The target was an N-acetyltransferase from Yersiniaceae.

Target sequence: MSMLTIRTAGVADAEILQQVARDTYLHHFSHLWLAAEEMEEYLAEEYGREALAASLADPAILWLLAERENQPIGFAKVWWDRPRPDNGEPGALLQKLYFLPEETGKGHGRHLLHRVIDEAKQRHQPTLWVTVLQDNNHGRDFYIKQGMVTVETLPFSSASQRSLMDVLAMPLAG

Starting minibinder sequence: MSEIKKKIFEKFKKPYFLGSKGFTSLDEFYEAFAELLSDPEAREVLKELMDYYYIRGEYSAIVYLQYLLDKVDE

Predicted complex (target, then binder):
């Protein structure tokens, strides 16, 4: 059994982070796009080498890289001091937490989230929060099982659809 | 579409409010866009931006946009 390694990513990791971020994005979101060109524009903006190098150097952002046998298998992106939409309390925003599809269901997400929690506590964040689509039962259930609670449910009515989103949070202050 | 729509869209096309400087309070966030949000088309543009971020998987941006929409509706 190979060992999971979780580490803070730095600017030198931009290429391997791009690889895993792109692969996970295509799996989770590519079906939402009508135009592949527009999707590729987004991927270049968020996961392009220059964009990643900039965000990897940004002290307001933490990137964590999950690896197994020298292969990237997942990652997380966290922002510090972001106000919660329900009460305005600034805290750690878990913007992204993704694994390659073949790596899901193996406990890796729990280990990565625990590392996020530890990093946020080290930075004196009073809370950790995340937003999930309510229809994403797997993702929502994962966070709840790890001790997060729904602090707000928001209906959103975009131009094209209606949906529900949950804001999940946990206290970090002792 | 309108010039105000283009201004709002260009400001949010990159995740400005998720950028390194960002905002540290909801009041600061609202104040940064209050003039743009006074426009009669603001409601429509916020809903289009929600679609923009939904397809991208940027759900935290959507909750902040919903906060702004609620302020517009007050």

All structures and effects on binding below came from prediction, so they are plausible estimates rather than measurements.

The first design introduced I55K in binder helix 3, and predicted binding was unchanged. Isoleucine had rested against target L32 and W33, with a backbone hydrogen bond to Y25. Lysine kept only the W33 contact but formed a salt bridge with target E38, which may have offset the losses. The starting design remained the parent sequence, replaced only when predicted binding improved.

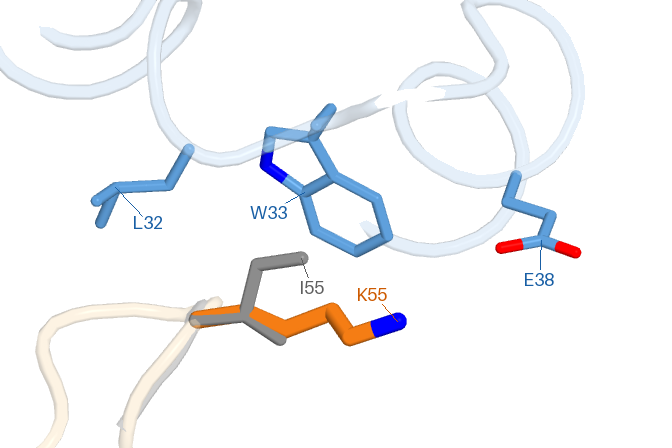
I55K beside target L32, W33 and E38, with the old side chain in gray, the new one in orange and target residues in blue. The close-ups each come from a single predicted structure, whose polar contacts are dashed; some don't hold up in repeat predictions, and the text doesn't count them.

Y59M, in helix 4, also left predicted binding unchanged. Tyrosine had contacted target T131, L133 and M165, and methionine retained T131 and L133. A flexible hydrophobic chain appeared to serve as well as the ring.

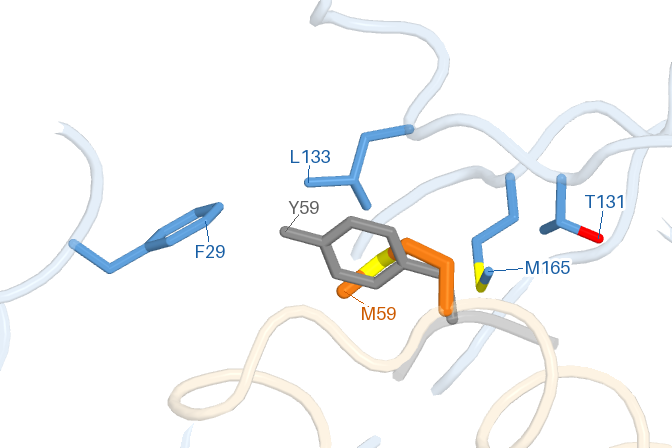
Y59M with target F29, T131, L133 and M165.

With S20R, in the loop after helix 1, predicted binding stayed level. Serine had hydrogen-bonded to target D58, whereas arginine only grazed target R82, suggesting that the serine's bond was dispensable.

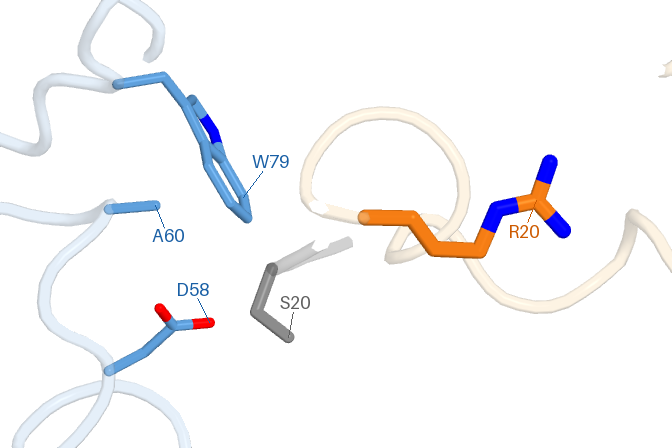
S20R with target D58, A60 and W79.

E48D in helix 3 made no difference to predicted binding. Glutamate had only brushed target A159, and the shorter aspartate made no lasting contact, as suits a peripheral position.

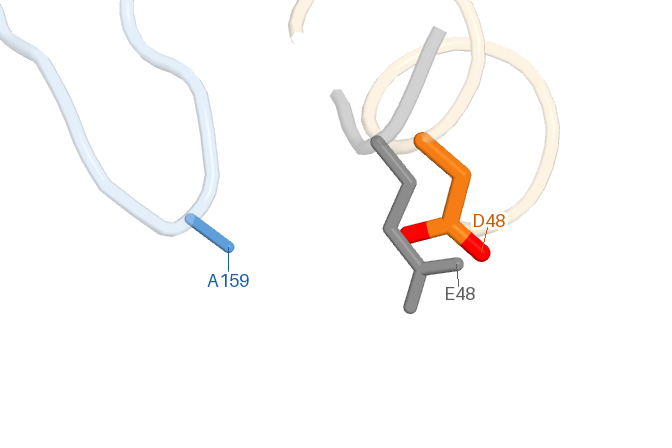
E48D with target A159.

The charge reversal E58R, in the loop between helices 3 and 4, left predicted binding unchanged. Glutamate had hydrogen-bonded to target Y42 and Q95 and formed a salt bridge with K96, while lying near the similarly charged E46. Arginine lost the hydrogen bonds, paired with target E46 and faced K96 instead. This mixed patch seemed to offer either charge both attraction and repulsion.

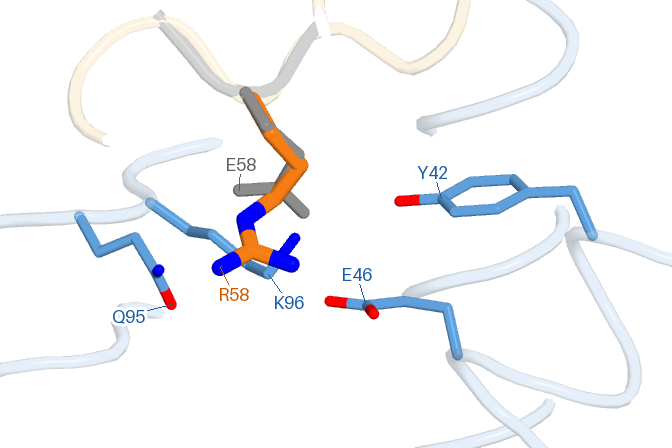
E58R with target Y42, E46, Q95 and K96.

After R56F in helix 3, predicted binding was unaffected. Both arginine and phenylalanine lay against target W33 and Y42, so these aromatic residues probably needed a broad surface more than a positive charge.

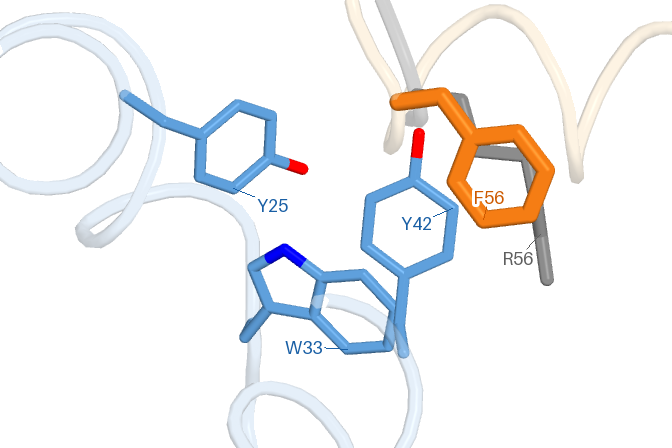
R56F with target Y25, W33 and Y42.

L18D, in the loop after helix 1, improved predicted binding. Leucine had leaned on target W79, whereas aspartate sat near target E46, an unfavorable charge pairing that did not explain the gain. Elsewhere, binder K13 formed a salt bridge with target E45 and binder S20 gained a backbone hydrogen bond to target D58, although binder D51 and I55 lost some contact. The benefit may have come from repositioning this region. The design became the parent sequence.

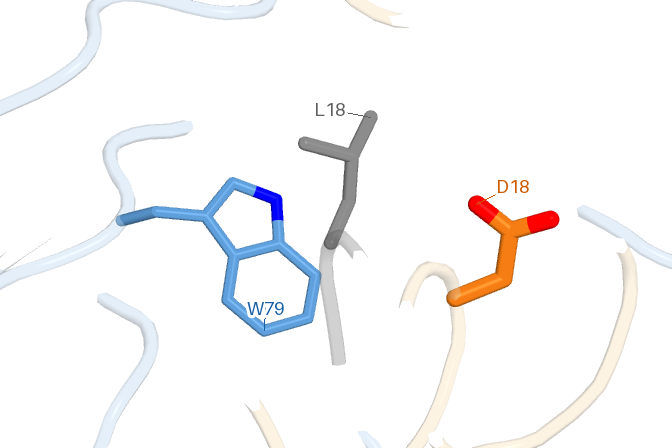
L18D with target W79, the old binder overlaid on the new pose.

Predicted binding was unchanged by I62V in helix 4. Valine preserved the isoleucine's contacts with target F156 and M165, so the smaller branched chain apparently sufficed for this hydrophobic patch.

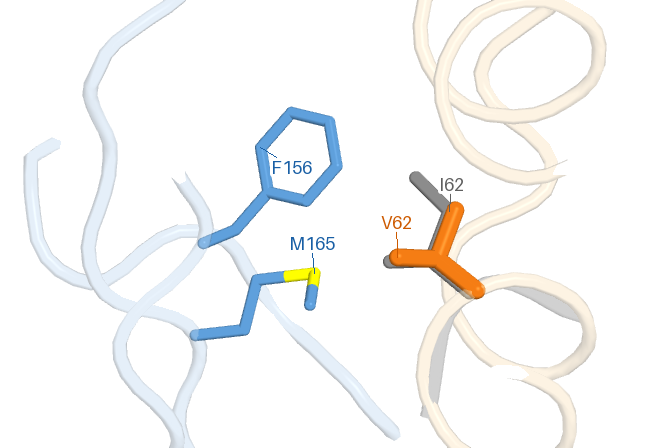
I62V with target F156 and M165.

F17Y in helix 1 had no effect on predicted binding. Phenylalanine had skimmed target W79 and R82, while tyrosine settled against target E45 and E46. Its hydroxyl may have suited those polar surroundings, but no advantage followed.

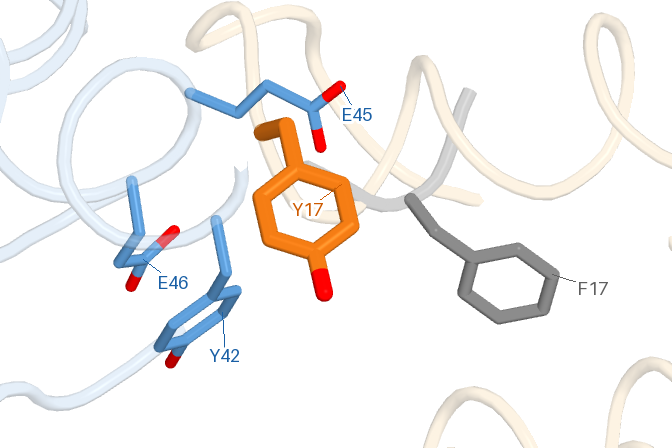
F17Y with target Y42, E45 and E46, the old binder overlaid on the new pose.

Y64V in helix 4 sharply reduced predicted binding. Tyrosine had hydrogen-bonded to the backbone of target P83 and rested against target W129, and valine, short and lacking a hydroxyl, did neither. Binder F23 and L26 also lost contact with target P83 and G88, respectively. The tyrosine probably anchored this side of the interface, although the roles of its ring and hydroxyl were not separated. The substitution was discarded.

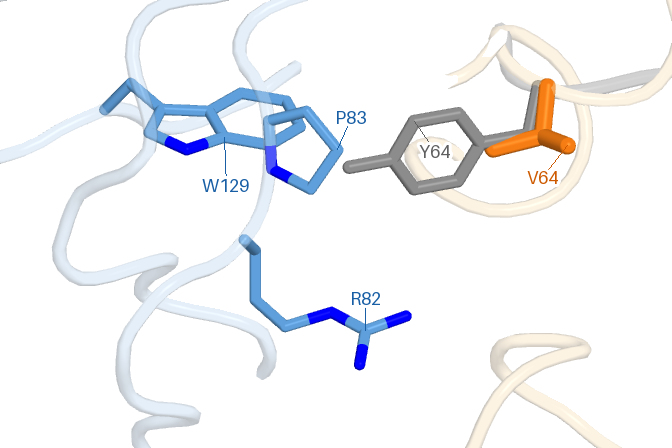
Y64V with target R82, P83 and W129.

G57M, in the loop between helices 3 and 4, left predicted binding where it was. Glycine had made marginal contact with target F29 and Y98, and methionine reached F29 and L32. Binder R56 lost its backbone hydrogen bond to target Y25, however, and binder Y59 lost contact with target T131, perhaps cancelling the added hydrophobic packing.

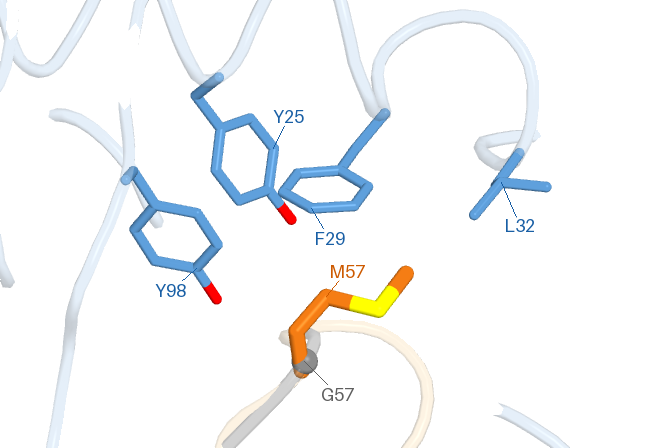
G57M with target Y25, F29, L32 and Y98.

For D51A in helix 3, predicted binding was unchanged. Aspartate had hydrogen-bonded to target S158 and S160 and to the backbone of A159 and S160, while alanine made no persistent contact. The contacts did not explain this tolerance, though exposed hydrogen bonds often add little because water can replace them.

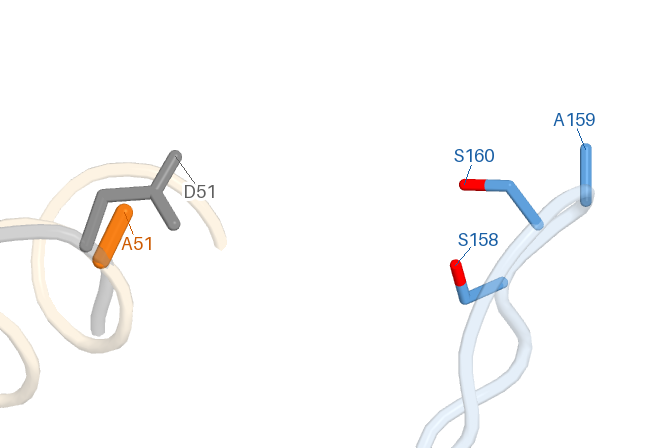
D51A with target S158, A159 and S160.

F23V, in the loop before helix 2, did not alter predicted binding. Valine touched target P83 as phenylalanine had, suggesting that a small nonpolar group was enough against the proline.

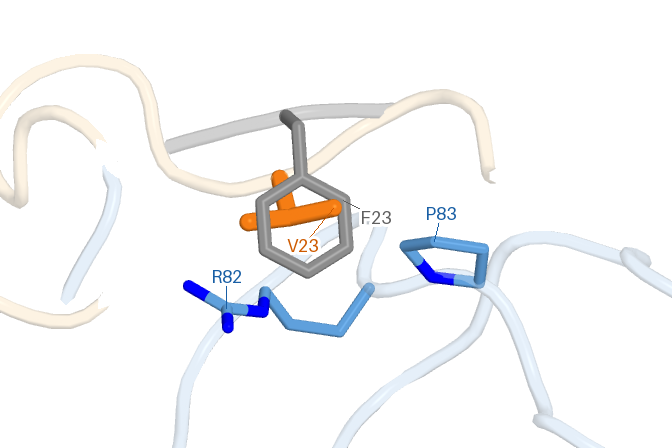
F23V with target R82 and P83.

Y59E in helix 4 left predicted binding unchanged. Glutamate kept the tyrosine's contacts with target L133 and M165 and exchanged T131 for V132. Its methylene groups may have supplied the packing, and, as with methionine, the ring appeared unnecessary.

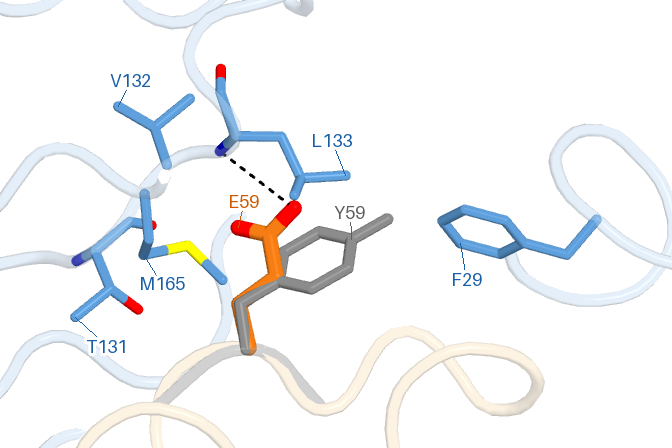
Y59E with target F29, T131, V132, L133 and M165.

With Y54L in helix 3, predicted binding improved. Tyrosine had contacted target L133, F156 and Q161, and leucine kept F156 and Q161. Binder F17 and K47 gained contact with target E46 and S157, respectively, and binder S60 formed a backbone hydrogen bond to target T131, while binder L26 and Y59 lost some packing. The smaller hydrophobic chain may have let the binder seat better, although that S60 bond had also appeared in designs that brought no gain. The L18D/Y54L design became the parent sequence.

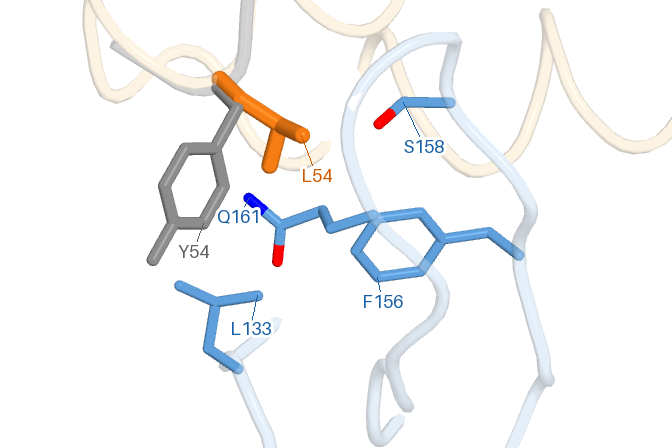
Y54L with target L133, F156, S158 and Q161.

Y59M in helix 4, made on this parent sequence, left predicted binding unchanged. Methionine added target T131 to the tyrosine's contacts with L133 and M165, while binder E58 and V63 lost packing against target Y42 and W129, respectively. The position again appeared permissive.

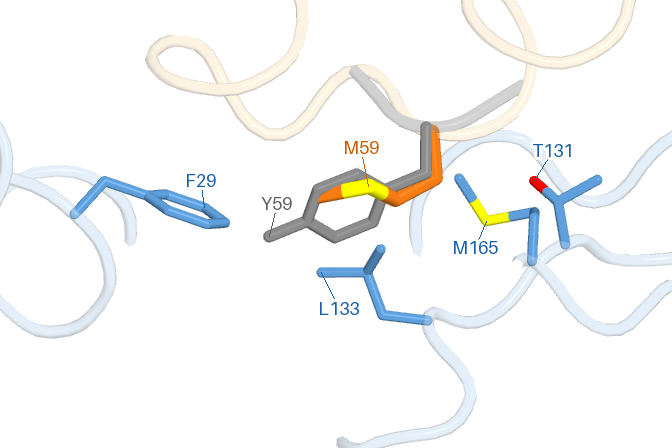
Y59M with target F29, T131, L133 and M165.

Predicted binding was also unchanged by F9Y in helix 1. Neither residue made sustained contact with the target, so the added hydroxyl presumably had no partner there.

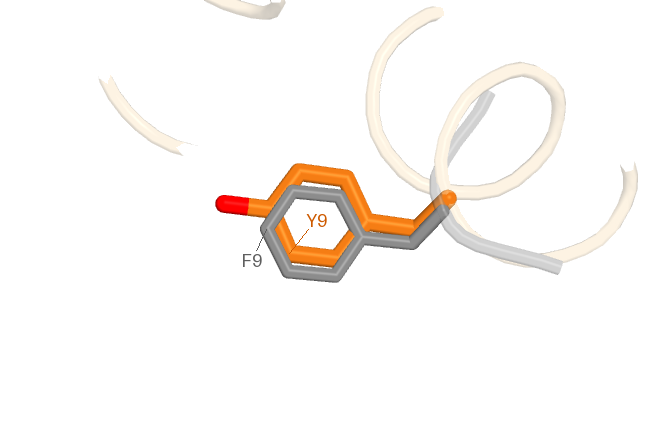
F9Y, with no target residue near enough to be drawn.

The best design overall was L18D/Y54L, which had a confidently modelled interface and improved predicted binding over the starting design.

Final sequence: MSEIKKKIFEKFKKPYFDGSKGFTSLDEFYEAFAELLSDPEAREVLKELMDYYLIRGEYSAIVYLQYLLDKVDE

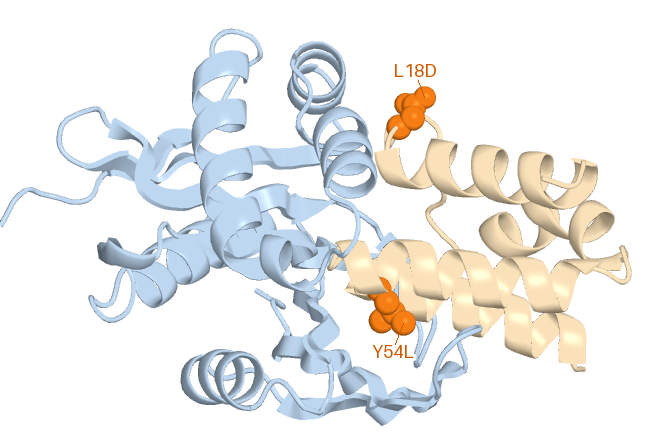
The final complex, with the target in pale blue, the binder in pale orange and the substituted side chains as orange spheres.

The predictions favored keeping tyrosine at binder position 64, where it reached target W129 and the P83 backbone, and avoiding a short replacement such as valine. They preferred leucine to tyrosine at position 54, against target F156 and Q161, and aspartate to leucine at position 18. The latter effect was probably indirect, since binder D18 ended up near the similarly charged target D58.

Binder M50, I62 and V63 supplied hydrophobic contact around target L154, F156 and M165, although only position 62 was varied. Valine was sufficient there and at position 23, and either arginine or phenylalanine could cover target W33 and Y42 from position 56. Binder D51 and E58 made polar contacts, but these positions, like 55 and 59, tolerated quite different side chains. Simply adding contacts, as at positions 17 and 57, gave no predicted benefit. Overall, the predictions favored a tyrosine anchor at position 64 together with moderately sized hydrophobic side chains around target F156.